# Mutating a nanobody against prophage pi2 protein 40

Our target was prophage pi2 protein 40 from Lacticaseibacillus paracasei: MEKQITIDNKVITLKGSGAIPILYKSQFGTDFFGDVIQFSALAGPLDQAVDEDGNLDVTQLNPEQLDGLDLSVLYRLIWIFAKHADSSIAPMEEWFGQFDSFPLGDVMPAVTEILTALFKTSKK

Our starting binder was this nanobody: EVQLVESGGGQVETGGSLRLSCQASGSLDDFLNVAWFRQRPGKEREFVATILVGNGLTTYGSSVKGRFTISRDNAKSTVYLQMNSLKPEDTAVYYCYAVVGGDMSWGQGTQVTVSS

Predicted structure:
């Protein structure tokens, strides 16, 4: 599955496939499925912190709501999908650094749609 | 739009058990996860448990780990929260939450009251 989004006047392609768990482990050293379960717990608090203009105010997040969850999982998911779509993109820190603002509220629907497709049970 | 309906709330004594249900209006096949949150009196909503529908992986909030179990029954389009060893501090409104494709939905909530 591929999704295109526009961030800071740049078109970004995000791609999911059966290769993602392998690429994720190779790139980050952590388990893709374990990080996705952590992300799925964050999705509710993050959705409530997004205002009607799509802006995320992390300061509205209560530490108890997060319960030790790691927001960097969201950035790892975004980058690995972008890297899978275009293997020539910069390393994570440099790639995110090209944007003056990164609207997480606009990107999250694309991320969750790709994740949902990857976790969908296939019946044969 | 997916609708989520919680049930199974009520009053129970300390040390008791309850099972909450979250029934979805359609198939769980398009769900990423179903999660439970709760809002204790005077507090913000807090994470309780989540399950990834596609593979059944679960995680729990630290205050309920070992006492609560989340599970699913895809045939009934239902997710359960089994709550054991209940304490007065578990008194809250419990909300079902789901990510379905690119959308996010909340249920209306069900009250759980744990008496001492």
């Amino acid at each position: 599955m591929e999704k295109q989004i526009t961030i800071d006047n740049k078109v970004i392609t995000l791609k999911g496939s059966g290769a993602i768990p392998i690429l994720y482990k190779s790139q980050f050293g952590t388990d893709f499925f374990g990080d996705v379960i952590q992300f799925s717990a964050l999705a509710g608090p993050l959705d409530q912190a997004v205002d009607e203009d799509g802006n995320l105010d992390v300061t509205q997040l209560n530490p108890e709501q997060l319960d030790g969850l790691d927001l960097s999982v969201l950035y790892r998911l975004i980058w690995i999908f972008a890297k899978h779509a275009d293997s020539s993109i910069a390393p994570m820190e440099e790639w995110f650094g090209q944007f003056d603002s990164f609207p997480l509220g606009d990107v999250m629907p694309a991320v969750t749609e790709i994740l949902t497709a990857l976790f969908k049970t296939s019946k044969k | 739009e997916v609708q989520l309906v919680e049930s199974g709330g009520g009053q129970v004594e300390t040390g008791g058990s309850l099972r909450l249900s979250c029934q979805a209006s359609g198939s769980l096949d398009d769900f990423l996860n179903v999660a439970w949150f709760r809002q204790r009196p005077g507090k913000e909503r807090e994470f309780v448990a989540t399950i990834l529908v596609g593979n059944g992986l679960t995680t729990y909030g630290s205050s309920v780990k070992g006492r609560f179990t989340i599970s699913r029954d895809n045939a009934k389009s239902t997710v359960y929260l089994q709550m054991n060893s209940l304490k007065p501090e578990d008194t809250a409104v419990y909300y079902c939450y789901a990510v379905v494709g690119g959308d996010m939905s909340w249920g209306q909530g069900t009250q759980v009251t744990v008496s001492s």

The site was mostly helical. On the target, Phe33, Val36, Ile37, Leu115 and Phe119 offered hydrophobic surface, with Ser40 to Gln48 and Met108 to Thr116 alongside. Every structure and outcome here came from computation, and none was measured. Residues are numbered sequentially along each chain, without an antibody scheme.

## L32N, T59I and Y97H

With L32N, T59I and Y97H, the complex was predicted to be far looser than with the starting binder. No reliable pose emerged. Originally, Leu32 in CDR1 had rested against the target's Leu115, Thr116 and Phe119, Thr59 in CDR2 against its Ile37, and Tyr97 in CDR3 had hydrogen-bonded to its Ala43 backbone. Polar asparagine plausibly suited that greasy patch poorly, but the three mutations could not be judged separately.

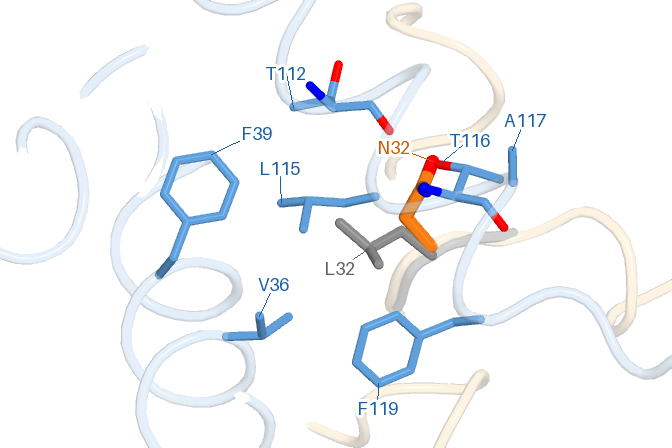
L32N is laid onto the earlier pose near the target's Leu115, Thr116 and Phe119, with the old side chain gray, the new one orange and target residues blue. In every panel, a dashed line is a polar contact in that particular model; the text goes by what most predictions agree on, which may be fewer bonds.

## L57V, T59I and M104D

For the L57V, T59I and M104D variant, predicted binding strength shrank sharply, and the pose was uncertain. The binder's Leu57 had touched the target's Phe33, and Met104 in CDR3 had lain against its Asp47 and Met108. Aspartate there might have been repelled by Asp47, though either CDR2 mutation could have contributed.

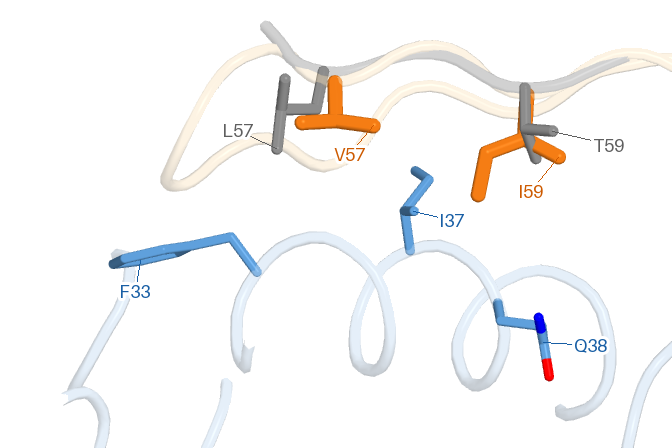
T59I and L57V are laid onto the earlier pose near the target's Phe33, Ile37 and Gln38.

## T50Y

As for T50Y, the binder was expected to hold the target far more loosely. Thr50 in CDR2 had sat against the target's Ile37. With tyrosine, the binder could not be placed confidently, suggesting too little room for a ring.

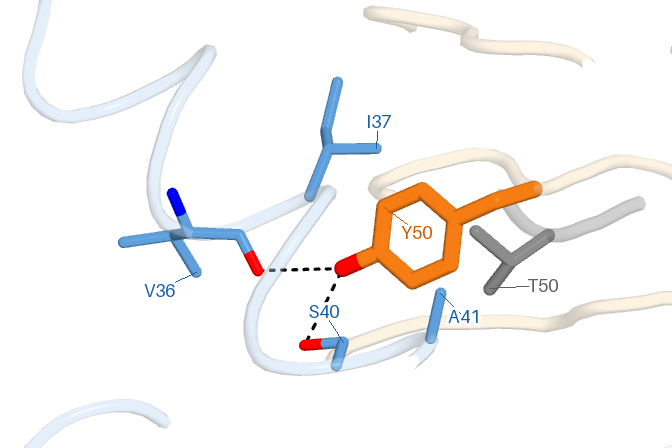
T50Y is shown with the target's Val36, Ile37, Ser40 and Ala41.

## N33K, Y97E and V99D

Together, N33K, Y97E and V99D likely disfavored complex formation strongly, and gave no dependable pose. The binder's Asn33 had hydrogen-bonded to the target's Ser40 backbone, Tyr97 had covered its Ala43 and Gly44, and Val99 had met its Thr112. Burying charges on this largely uncharged surface was probably costly.

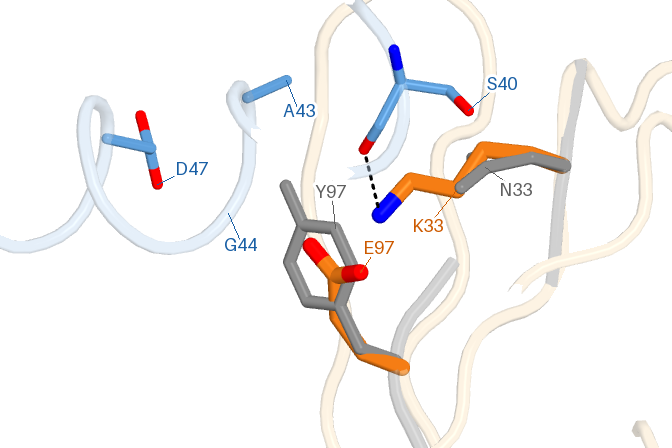
Y97E and N33K are shown with the target's Ser40, Ala43, Gly44 and Asp47.

## N55R

When the binder underwent N55R, the complex was predicted to form more readily. Asn55 in CDR2 had touched only the target's Phe119, while arginine reached its Phe33 as well. A long side chain with a flat, charged tip can lie well against aromatic rings, which may explain the gain. This became the best design so far.

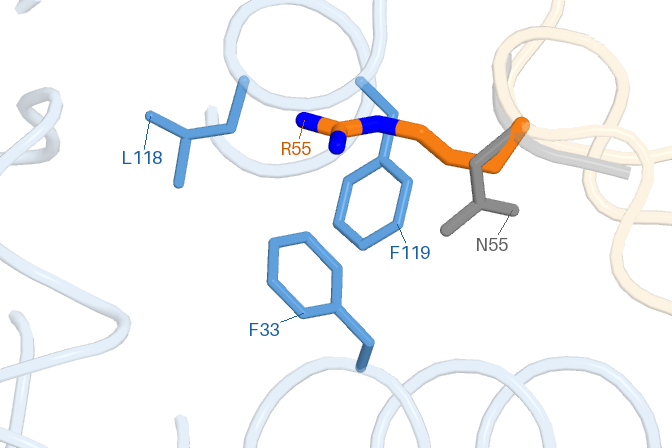
N55R is shown with the target's Phe33, Leu118 and Phe119.

## G102K

With G102K added, predicted affinity rose. Gly102 in CDR3 had only grazed the target, whereas lysine lay against its Pro109 and Glu113. The binder's Thr50 also picked up the target's Ala41, and Met104 its Thr112. No salt bridge appeared, so added packing seemed the likelier explanation. The mutation was carried forward.

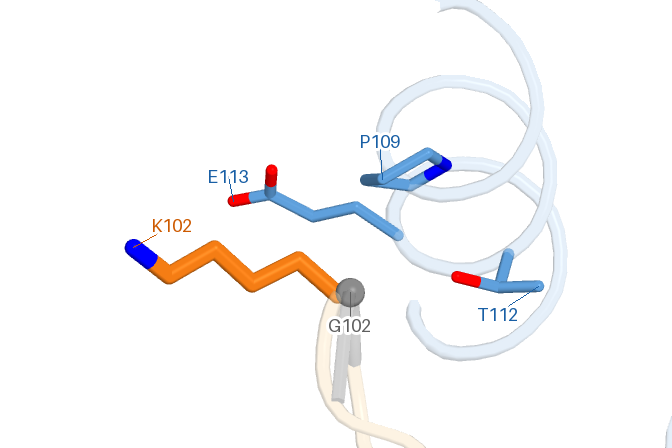
G102K is shown with the target's Pro109, Thr112 and Glu113.

## D29S

The complex bearing D29S was likely about as tight as that of the best design so far. Asp29 in CDR1 had hydrogen-bonded to the target's Thr121 and touched its Lys123, while serine merely brushed its Lys120. Those peripheral contacts apparently mattered little, and Asp29 stayed.

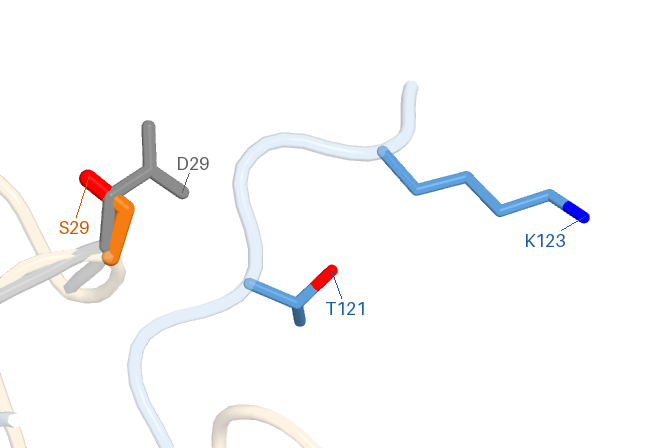
D29S is shown with the target's Thr121 and Lys123.

## N33F, G101D and K102A

For the N33F, G101D and K102A variant, predicted binding strength grew. The binder's Phe33 gave up asparagine's hydrogen bond but spread across the target's Ser40 and Ala43. Asp101 in CDR3 kept glycine's backbone hydrogen bonds to the target's Thr112, Glu113 and Thr116. Ala102 retained the target's Pro109 and let go of Glu113, so lysine's charge was apparently dispensable. No single mutation could claim the gain, and all three entered the best design so far.

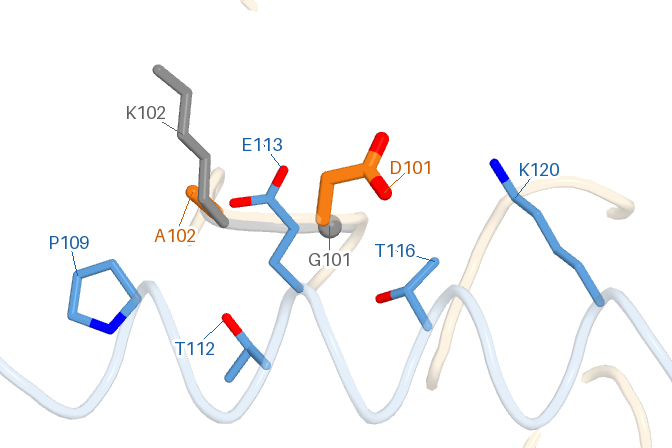
G101D and K102A are shown with the target's Pro109, Thr112, Glu113, Thr116 and Lys120.

## D101P

Turning to D101P, the binder was predicted to grip far more loosely. Proline touched the target's Glu113 and Thr116, but the backbone hydrogen bonds vanished, and the binder's Ala102 and Met104 slipped off the target's Pro109. Unlike glycine and aspartate, proline has no backbone NH and restricts the loop's shape, which probably explained the loss.

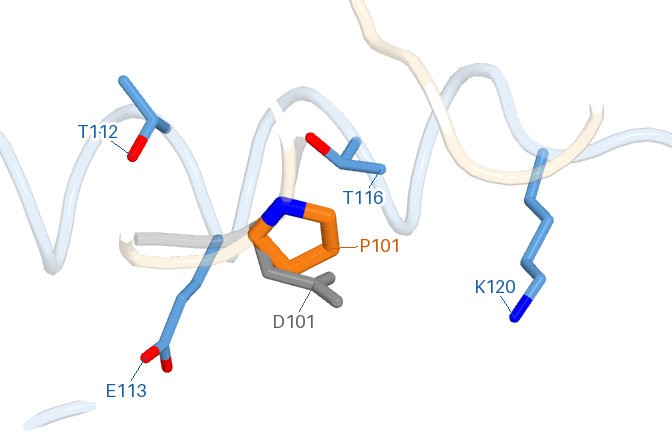
D101P is shown with the target's Thr112, Glu113, Thr116 and Lys120.

## D29S, L57Y and M104R

D29S, L57Y and M104R together likely hindered complex formation greatly, and the binder adopted a different pose. Tyr57 hydrogen-bonded to the target's Asp31. Arg104 formed a salt bridge with its Asp47 but lacked methionine's packing on Met108, Pro109 and Thr112. Ser29 lost aspartate's salt bridge to the target's Lys123. Since D29S alone had been roughly neutral earlier, suspicion fell on the other two.

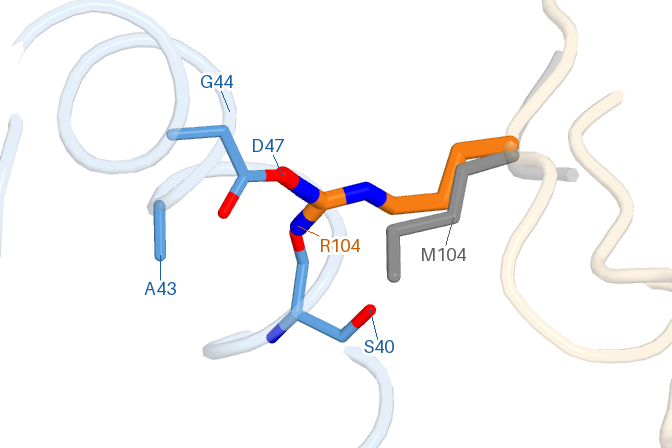
M104R is shown with the target's Ser40, Ala43, Gly44 and Asp47, with the old binder laid onto the new pose.

## F33H

Once the binder underwent F33H, the complex was expected to form far less readily. Histidine restored a hydrogen bond to the target's Ser40 backbone but lost its Ala43, and the binder's Tyr97 stopped packing against the target's Asp47. The bond apparently could not replace a larger, nonpolar ring.

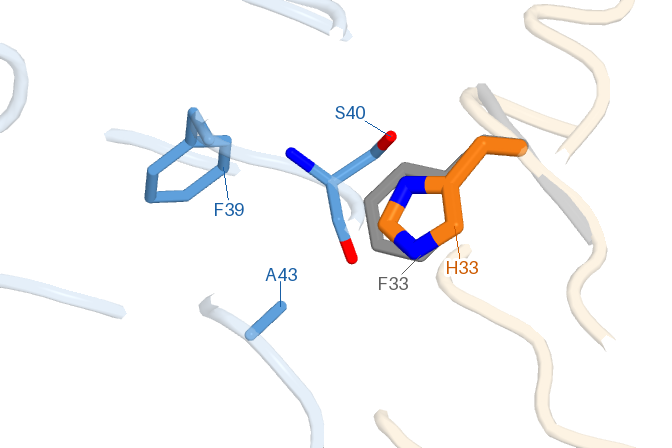
F33H is shown with the target's Phe39, Ser40 and Ala43.

## F33L

With F33L, predicted affinity fell steeply. Leucine touched the target's Ser40 but missed Ala43, and Tyr97 on the binder again lost its packing on the target's Asp47. Hydrophobicity alone seemed insufficient, and in this background phenylalanine's reach probably mattered.

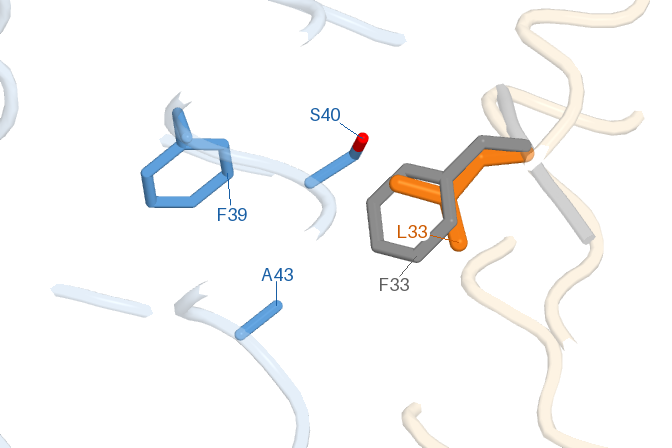
F33L is shown with the target's Phe39, Ser40 and Ala43.

## A35M, Y97K and A102G

The complex bearing A35M, Y97K and A102G was likely far looser than that of the best design so far. Met35 in CDR1 reached the target's Ser40 and Ala43, where alanine had scarcely touched. Lys97 kept the bond to the Ala43 backbone and formed a salt bridge with the target's Asp47, but lacked tyrosine's packing. Gly102 traded the target's Pro109 for a backbone hydrogen bond to Thr112. Meanwhile, the binder's Phe33 lost Ala43 and its Phe37 lost the target's Pro45. The new contacts may have displaced better ones.

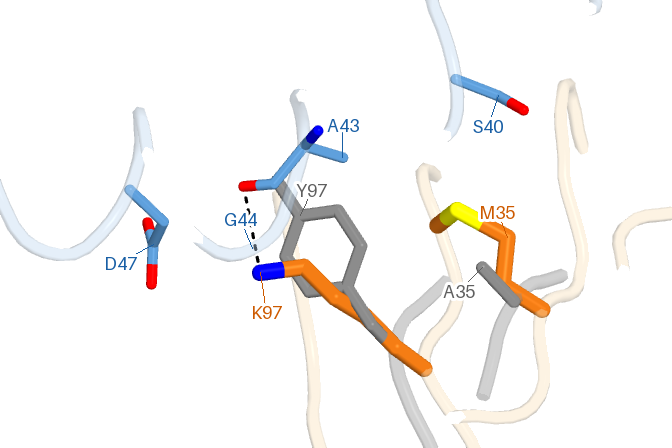
Y97K and A35M are shown with the target's Ser40, Ala43, Gly44 and Asp47.

## A35G

For the A35G variant, predicted binding strength dropped sharply. Losing alanine's faint touch on the target's Ser40 hardly explained that. However, the binder's Phe33 shifted from the target's Ala43 toward Val36 and Phe39, and Thr50 lost its hydrogen bond to Ser40. The methyl group may have been supporting its neighbors.

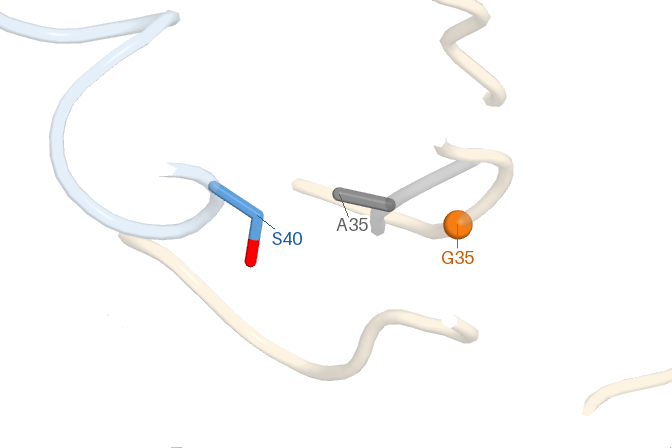
A35G is shown with the target's Ser40.

## T50V

As for T50V, the binder was expected to bind more loosely. Valine, similar in shape to threonine, kept the target's Ile37 but lost the packing and hydrogen bond with Ser40. Framework Ser62 also lost its bonds to the target's Asp67. Taken with the tyrosine result, this suggested a need for both small size and a hydroxyl.

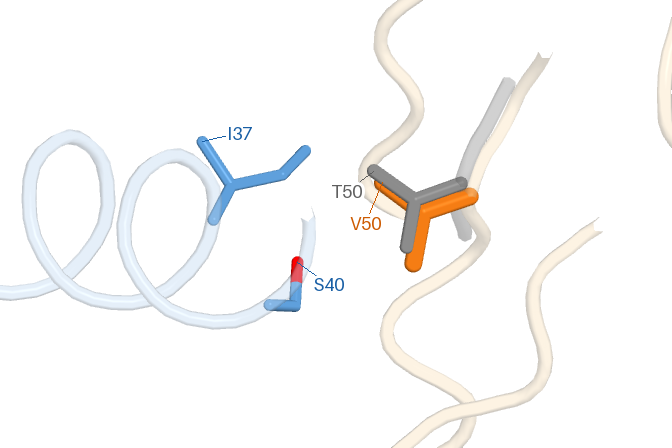
T50V is shown with the target's Ile37 and Ser40.

## D30Q, L57V and Y97N

D30Q, L57V and Y97N likely disfavored complex formation heavily, leaving no trustworthy pose. The binder's Asp30 had touched the target's Lys120, and Leu57 had only skimmed the surface. Tyr97 had packed along the target's Ala43, Gly44 and Asp47, hydrogen-bonding to the first and last. Shortening it was a plausible cause, though not an isolated one.

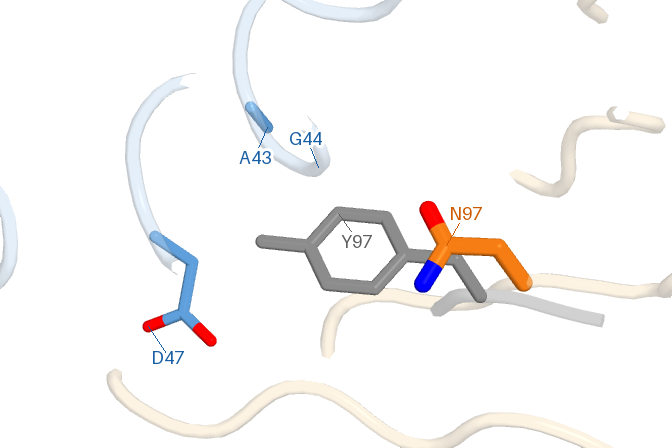
Y97N is shown with the target's Ala43, Gly44 and Asp47.

## L32F, L52R and V100I

When the binder underwent L32F, L52R and V100I, the complex was predicted to form far less readily, and its pose was unresolved. Leu32 and CDR2's Leu52 had both met the target's Phe119, with Leu52 also covering its Val36 and Ile37. Val100 had made only slight contact with the target's Thr116. Extra bulk or a buried charge may have disrupted the hydrophobic patch.

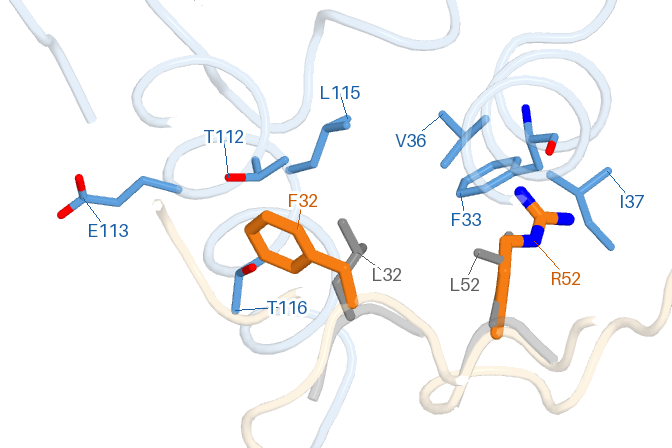
L32F and L52R are laid onto the earlier pose near the target's Phe33, Val36, Ile37, Thr112, Glu113, Leu115 and Thr116.

## N33F, N55R, G101D and G102A

The best design overall carried these four mutations: EVQLVESGGGQVETGGSLRLSCQASGSLDDFLFVAWFRQRPGKEREFVATILVGRGLTTYGSSVKGRFTISRDNAKSTVYLQMNSLKPEDTAVYYCYAVVDADMSWGQGTQVTVSS

It was predicted to bind far better than the starting nanobody, with a confidently modelled interface.

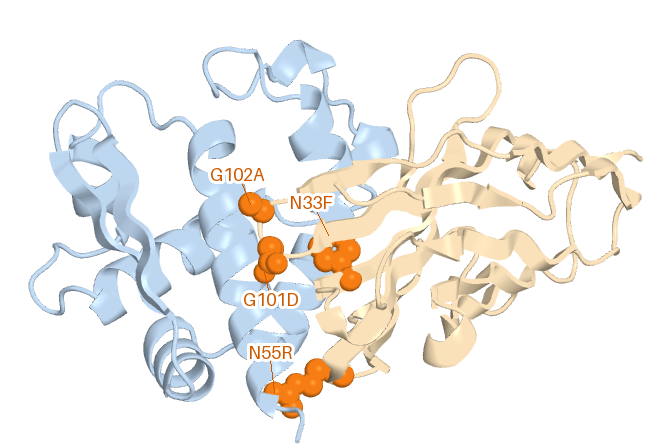
The whole final complex is shown with the target pale blue, the binder pale orange and the side chains that differ from the start as orange spheres.

## What the target wanted

The predictions favored hydrophobic cover for the target's Val36, Ile37, Leu115 and Phe119, supplied by the binder's Leu32 and Leu52, with Arg55 reaching the target's Phe33 and Phe119. Around the target's Ser40 and Ala43, they favored phenylalanine at binder position 33, alanine at 35 and threonine at 50.

In CDR3, they favored a backbone at 101 free to hydrogen-bond to the target's Thr112, Glu113 and Thr116, and a side chain at 102 touching its Pro109. Tyr97 and Met104 packed broadly, and every design replacing either fared badly, although neither was mutated alone. Binder position 29 appeared more forgiving.

The predictions argued against proline at 101, glycine at 35, a ring or a missing hydroxyl at 50, and histidine or leucine at 33. More tentatively, they discouraged charges in the packed center, even where a salt bridge to the target's Asp47 was on offer.